Side-chain changes in a minibinder for an actinomycete thioesterase domain

Our starting design was a minibinder of 69 residues, set against a thioesterase domain-containing protein from Actinomycetes. It laid its third strand alongside a strand of the target and rested its first helix against a neighbouring target helix. Every structure and binding outcome described here came from a model that predicts structures, and none was measured.

The target sequence: MPPDESATPTTTSRLRIRPRHCDAQAVVHASRYYEFFEDAFLDWLDDHMGGYRRLREEDALDLVIVASGCDYHGPARLDDELTIESLLQKRGRTSMTMRFTVRHGPDVVAIGHATYVAVRAGEPTPLPR

The starting binder: HPVERHVYLFLDGDGELVARVTLEIDEDGLPSIEVETNPDYQMDLRMVERLLDFLHDNDEFMADFLRRR

Backbone model:
Amino acid sequence: MPPDESATPTTTSRLRIRPRHCDAQAVVHASRYYEFFEDAFLDWLDDHMGGYRRLREEDALDLVIVASGCDYHGPARLDDELTIESLLQKRGRTSMTMRFTVRHGPDVVAIGHATYVAVRAGEPTPLPR
Amino acid sequence: HPVERHVYLFLDGDGELVARVTLEIDEDGLPSIEVETNPDYQMDLRMVERLLDFLHDNDEFMADFLRRR
């Protein structure tokens, strides 16, 4: 009877780079990766925690950022098709840390992270099981 | 070990920290951004993105630093 230790909860999201993401050289602004991470995190929540609306409505929780970052390995450009792999890197009692890996085909473009704290009425509270 | 580090502090009207943005270049020349937020402001990643966008639009050093290949 093997215990099924699931692999780290992971989601892959896709996006195509649009003109609004880019500077005058058609290169993605570094700040846009944080938009990509937020959307990828929402996809991850859909897959692994029942979705953002459920957390808000059934658990009365907000997830707030206390730390985030992005390492930039290379540019992305207009019309590139990117994938974002989102995984739960660390889970504490009230906090969770996500890792985001952004690729263009085989190439890593950026690696991000975000640490969230679950709050209810502004106070840290345990993450739901 | 970063070889270059630049820090922006965002304060509210009372002088309390809202966010700290740290730009670094490591020994391999790789740029990174780290953002720490005061949890009392309950920021999400979209708010962080807007903060960085504001810096990009209003600070020439940030704009030049963020232009990476």
């Amino acid at each position: 009877m093997p215990p099924d230790e699931s692999a780290t909860p992971t989601t892959t999201s896709r996006l195509r780079i649009r003109p609004r993401h880019c500077d005058a050289q058609a290169v993605v602004h570094a700040s846009r990766y944080y938009e990509f991470f937020e959307d990828a995190f929402l996809d991850w929540l859909d897959d692994h925690m029942g979705g953002y609306r459920r957390l808000r409505e059934e658990d009365a929780l907000d997830l707030v950022i206390v730390a985030s970052g992005c390492d930039y390995h290379g540019p992305a450009r207009l019309d590139d098709e990117l994938t974002i792999e989102s995984l739960l890197q660390k889970r504490g009692r009230t906090s969770m840390t996500m890792r985001f890996t952004v690729r263009h085909g085989p190439d890593v473009v950026a690696i991000g992270h975000a640490t969230y704290v679950a709050v209810r009425a502004g106070e840290p509270t345990p993450l739901p099981r | 070990h970063p070889v270059e580090r630049h820090v922006y502090l965002f304060l509210d009207g009372d002088g309390e920290l809202v966010a700290r943005v740290t730009l670094e270049i490591d020994e391999d020349g790789l740029p990174s951004i780290e953002v720490e937020t005061n949890p009392d402001y309950q920021m999400d990643l979209r708010m962080v993105e807007r903060l960085l966008d504001f810096l990009h639009d209003n600070d020439e050093f940030m704009a030049d630093f963020l232009r990476r290949r």

Along the paired strands, binder residues P31, I33, V35 and T37 made backbone hydrogen bonds with target residues Y72, C70, S68 and V66, respectively. On the binder's helix, L45, V48 and L52 gathered around the target's Y34, while E49, D53 and H56 met a polar patch that included the target's H29, S31 and R32. Each variant was built on the best design so far, which we will call the current lead.

We began with D44V, in the binder loop just before the helix, and predicted binding was far weaker. The aspartate had sat near the target's E38, one negative charge beside another. Valine removed that repulsion, yet the model could no longer place the binder reliably. Perhaps a hydrophobic side chain that branches close to the backbone suited this approach to the helix poorly.

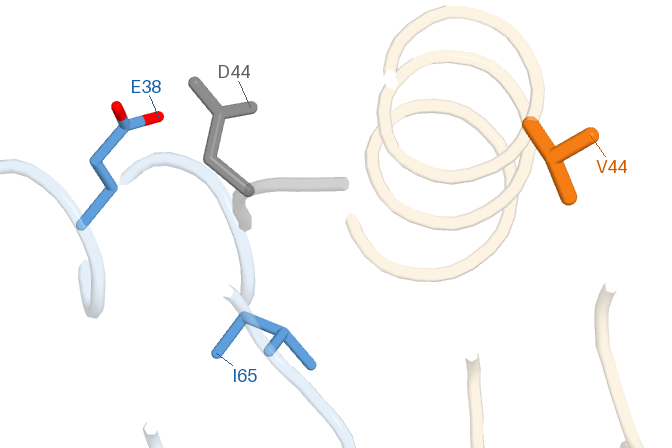
D44V is overlaid on the earlier pose, with the old side chain in gray, the new one in orange, and target residues E38 and I65 in blue. These views use one predicted model apiece and draw its polar contacts as dashes; the discussion ignores those that don't recur across predictions.

S32W, on the binder's pairing strand, also brought a large predicted loss. The small serine had rested against the target's D71, whereas tryptophan left the arrangement of the complex uncertain. Its bulky ring may have been hard to fit beside the paired strands.

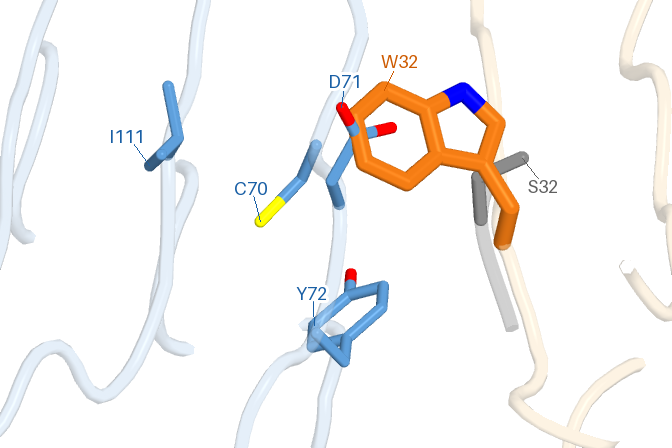
S32W is laid onto the earlier pose beside target residues C70, D71, Y72 and I111.

With L30H, on the same strand, predicted binding was essentially unchanged. Leucine had leaned on the target's H73, while histidine only grazed the target's Y72. The leucine contact therefore seemed to contribute little, and the starting design remained the current lead.

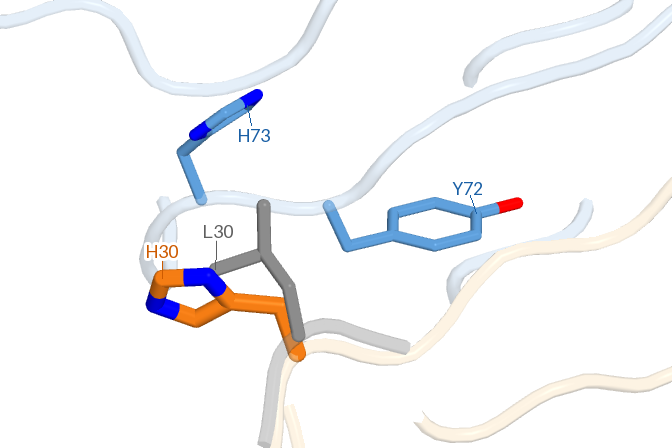
L30H appears with target residues Y72 and H73.

Further along the strand, E34L was predicted to diminish binding sharply. The glutamate had been near the target's acidic D71, but it had also formed a hydrogen bond with the target's H113. Leucine's side chain cannot make that bond, and no dependable complex emerged. The bond may have been worth more than the repulsion cost.

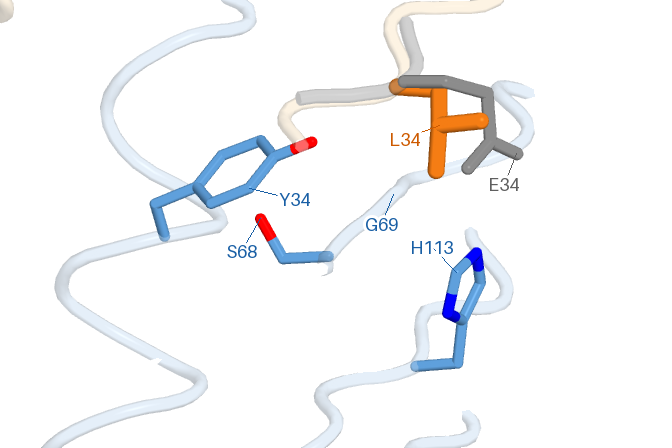
E34L is superimposed on the earlier pose near target residues Y34, S68, G69 and H113.

Back in the loop, D44N outperformed the starting design in silico. Asparagine brushed the target's E38 and I65, without the negative charge that aspartate had held near E38. Since valine had also removed that charge, the likely advantage lay in removing it while keeping a polar side chain of similar shape. This variant became the current lead.

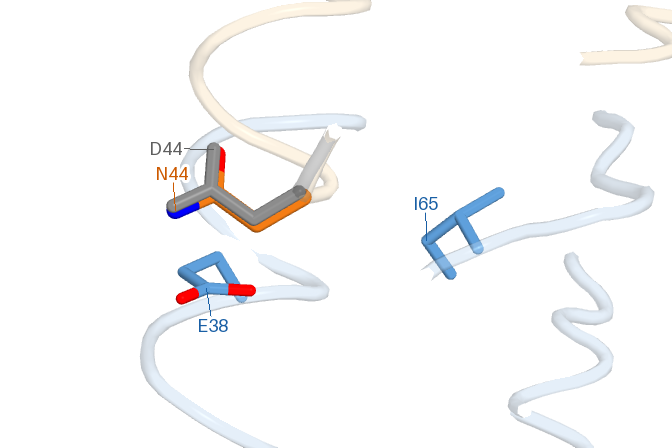
D44N is shown beside target residues E38 and I65.

The next variant combined T37N on the strand with L45H on the helix, and it was a poorer predicted binder. Asparagine kept the backbone pairing with the target's V66 but lost threonine's hydrogen bond to the backbone of target I65. Histidine occupied much of leucine's site, among target residues Y34, F37, E38 and I65, trading contact with A114 for a hydrogen bond to Y116. The binder's E49 also lost contact with target Y34. Either the missing strand bond or a polar ring in a largely hydrophobic pocket could have been responsible.

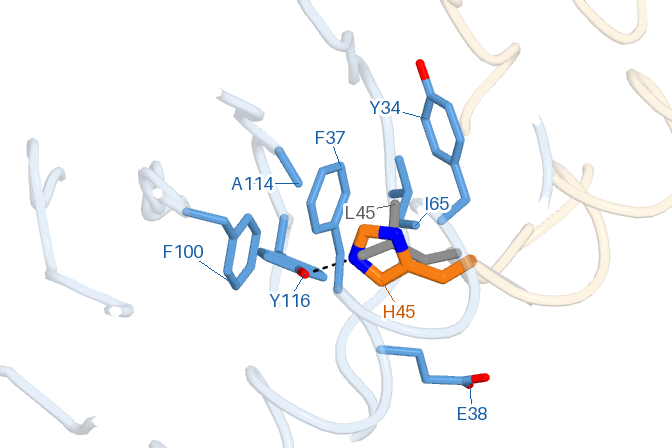
L45H is surrounded by target residues including Y34, F37, I65 and Y116.

V35M, in the middle of the binder's strand, underperformed the current lead by a wide margin in silico. The backbone hydrogen bond to the target's S68 survived, although the binder's E49 no longer rested on target S31. These small differences do not explain so large a loss. Valine's preference for strands may have mattered.

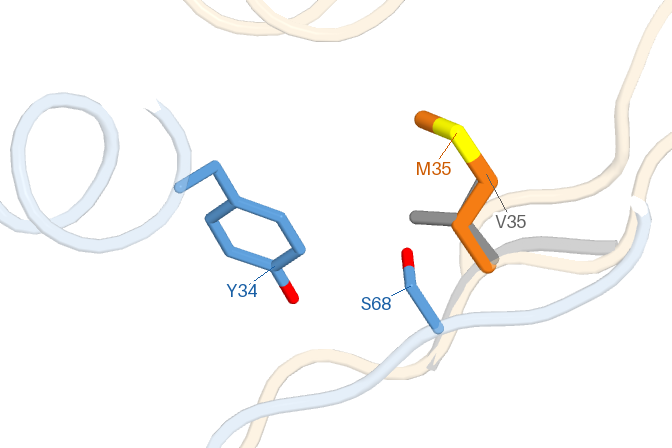
V35M is drawn with target residues Y34 and S68.

Near the binder's C terminus, L66P and R67H together were predicted to boost binding. Proline kept leucine's contact with the target's A30 and also reached its Y72. Where arginine had found no steady partner, histidine formed a hydrogen bond to target D23 and lay against V27. The binder's F65 settled onto target Y72 as well. The tail seemed better seated, though we cannot credit either change alone. Both joined D44N in the current lead.

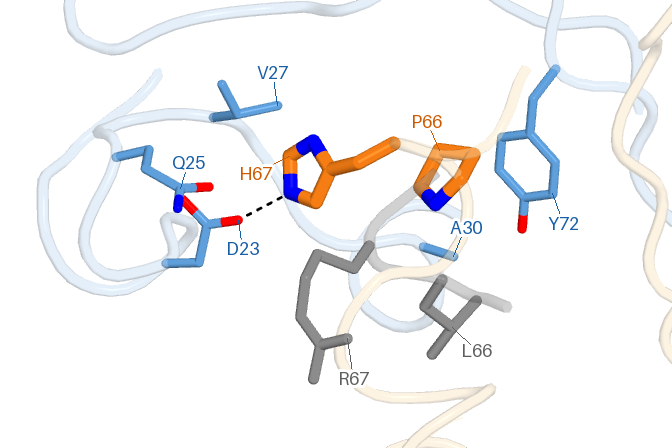
L66P and R67H appear with target residues D23, Q25, V27, A30 and Y72.

Returning to the strand, E34D made predicted binding much weaker. Glutamate's hydrogen bond to the target's H113 gave way to a complex too uncertain to interpret. Aspartate carries the same charge on a side chain one carbon shorter, which suggests that reach mattered here.

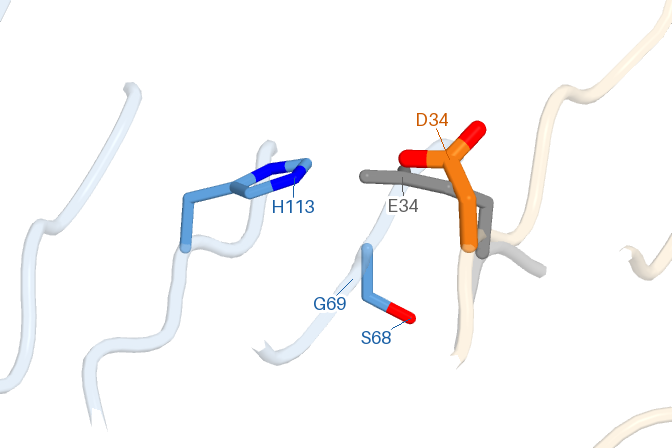
E34D is shown near target residues S68, G69 and H113.

On the binder's helix, L52N produced a steep predicted loss. Leucine had nestled against the target's S31 and Y34, and with asparagine the binder had no trustworthy placement. A smaller, polar amide was probably a poor substitute for a hydrophobic surface beside the tyrosine ring.

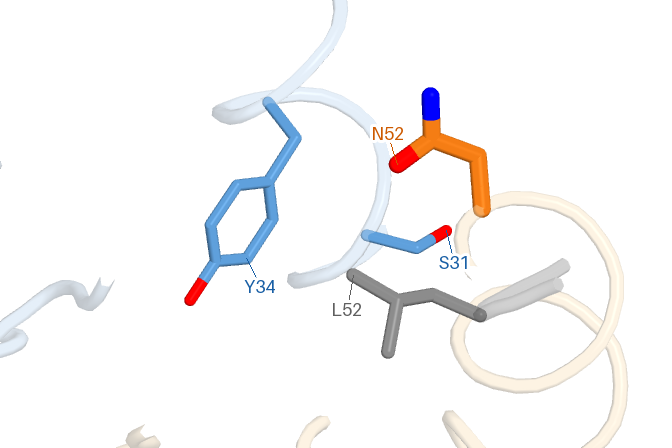
L52N is drawn beside target residues S31 and Y34.

E34R reversed a charge on the binder's strand and gave a far poorer predicted binder. We might have expected arginine to attract the target's D71, but the model found no convincing arrangement. As with leucine and aspartate, a plausible cause was the loss of glutamate's particular fit to target H113.

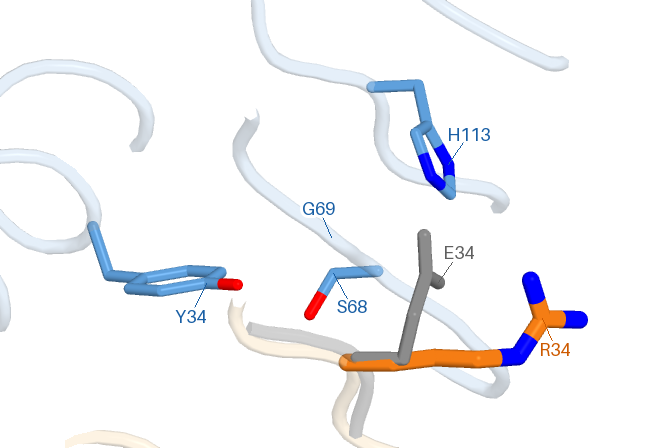
E34R appears with target residues Y34, S68, G69 and H113.

Pairing P31V on the strand with V48E on the helix was predicted to diminish binding greatly. The binder's proline had both touched the target's Y72 and paired with its backbone, while V48 had lain against target Y34. The new contacts could not be read with confidence. Losing proline's rigid ring may have hurt, as may placing a charge in a hydrophobic contact, but this variant did not separate the two.

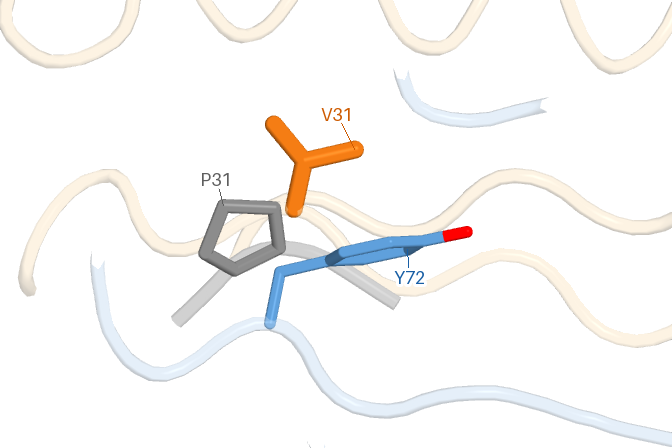
P31V is overlaid on the earlier pose next to target residue Y72.

D53T, on the binder's helix, performed about as well as the current lead in silico. In that lead, aspartate made only glancing contact with the target's H29, S31 and R32. Threonine formed a hydrogen bond to S31, while the binder's N44 lost its contact with target E38. These shifts may have offset each other, and the change was not kept.

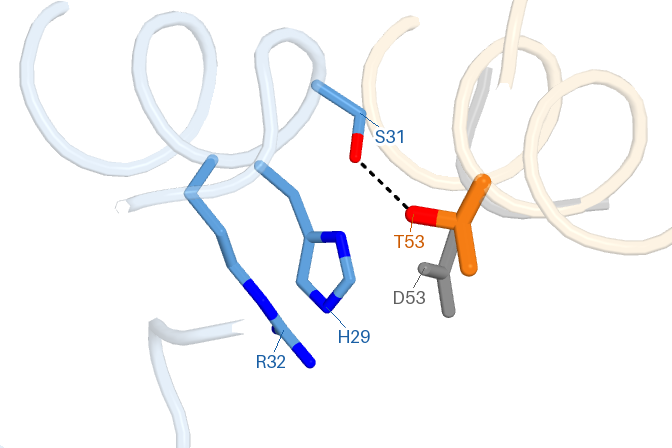
D53T is shown with target residues H29, S31 and R32.

With L52W, predicted binding was far weaker. Leucine's fit against the target's S31 and Y34 was replaced by an unreliable placement of the whole binder. Tryptophan offers plenty of hydrophobic surface, but it was probably too large for the space.

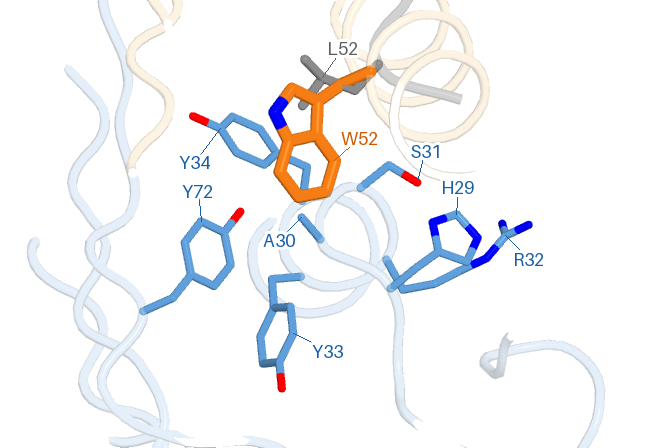
L52W is laid onto the earlier pose among target residues including H29, S31, Y34 and Y72.

L52I exchanged the same leucine for its isomer, and this too was a large predicted loss. Isoleucine still met the target's S31 and Y34, and even added A30. Elsewhere, however, binder N44 lost contact with target E38, and binder L45 with target Y34. Branching closer to the backbone may have nudged the helix, so that a local addition came at the expense of contacts further away.

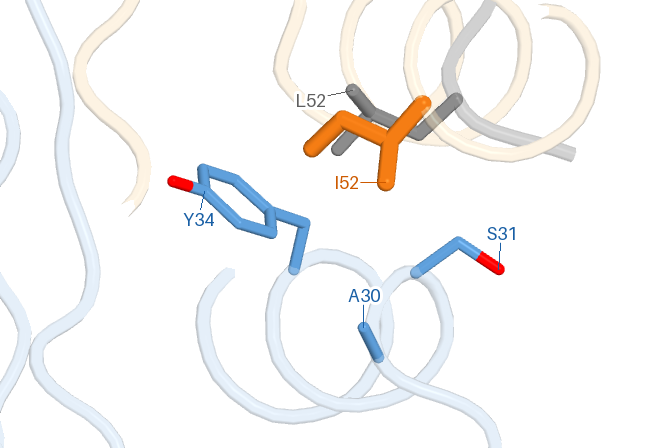
L52I appears beside target residues A30, S31 and Y34.

E49A, also on the binder's helix, yielded a predicted gain. Glutamate had lain against the target's S31, Y34 and E35 and formed a salt bridge with its R32, but that put a negative charge next to E35. Alanine only skimmed S31, Y34 and E35. Relief from repulsion or crowding may have outweighed the lost salt bridge, although the binder's D53 now came near E35, so charge is an incomplete explanation. The change was kept.

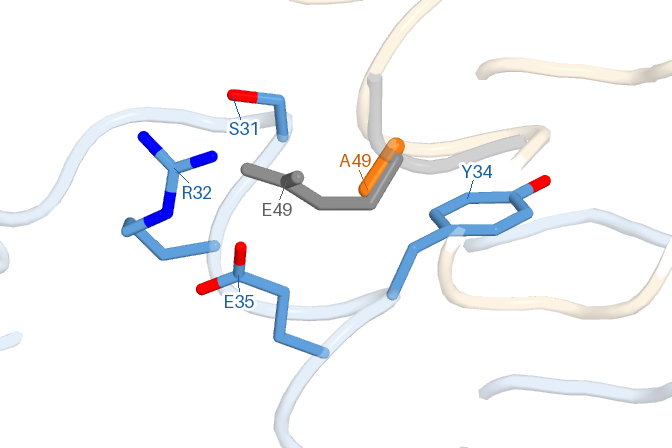
E49A is drawn with target residues S31, R32, Y34 and E35.

The best design overall thus carried D44N, E49A, L66P and R67H. Its predicted binding was far stronger than that of the starting design, and its interface was modelled with confidence.

Its sequence: HPVERHVYLFLDGDGELVARVTLEIDEDGLPSIEVETNPDYQMNLRMVARLLDFLHDNDEFMADFPHRR

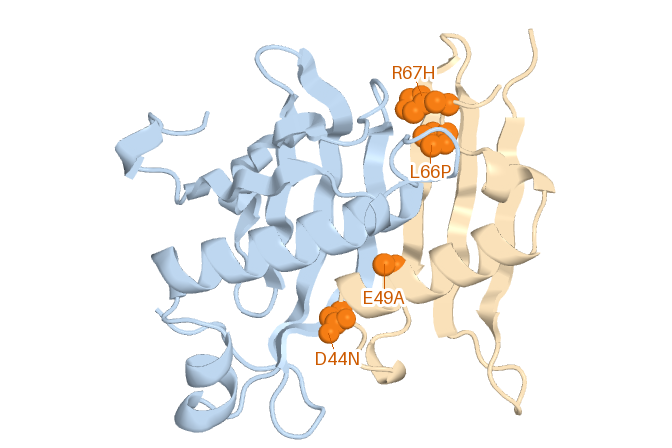
The whole final complex has the target in pale blue and the binder in pale orange, with side chains that differ from the start as orange spheres.

So what does this target want from a binder? The predictions favored a strand that paired with the target's backbone through binder positions 31, 33, 35 and 37, held in the best design by proline, isoleucine, valine and threonine. Along that strand, they preferred a small serine to tryptophan at 32 and valine to methionine at 35. At 34 they favored glutamate, able to reach the target's H113, over shorter, hydrophobic or positive replacements.

On the helix, the favored design set hydrophobic L45, V48 and L52 around the target's Y34. The evidence was clearest at binder position 52, where polar, larger and differently branched side chains all fared much worse than leucine; positions 45 and 48 were changed only alongside others. Binder positions 30 and 53 each tolerated the one alternative tried.

Near the target's acidic E38 and E35, the predictions favored a neutral, polar asparagine at binder position 44 and a small alanine at 49. In the tail they favored P66 and H67 together, against the target's A30, Y72, D23 and V27. They argued against adding bulk at close contacts, and against removing a charge repulsion without regard for the shape and hydrogen bonds of the side chain being replaced.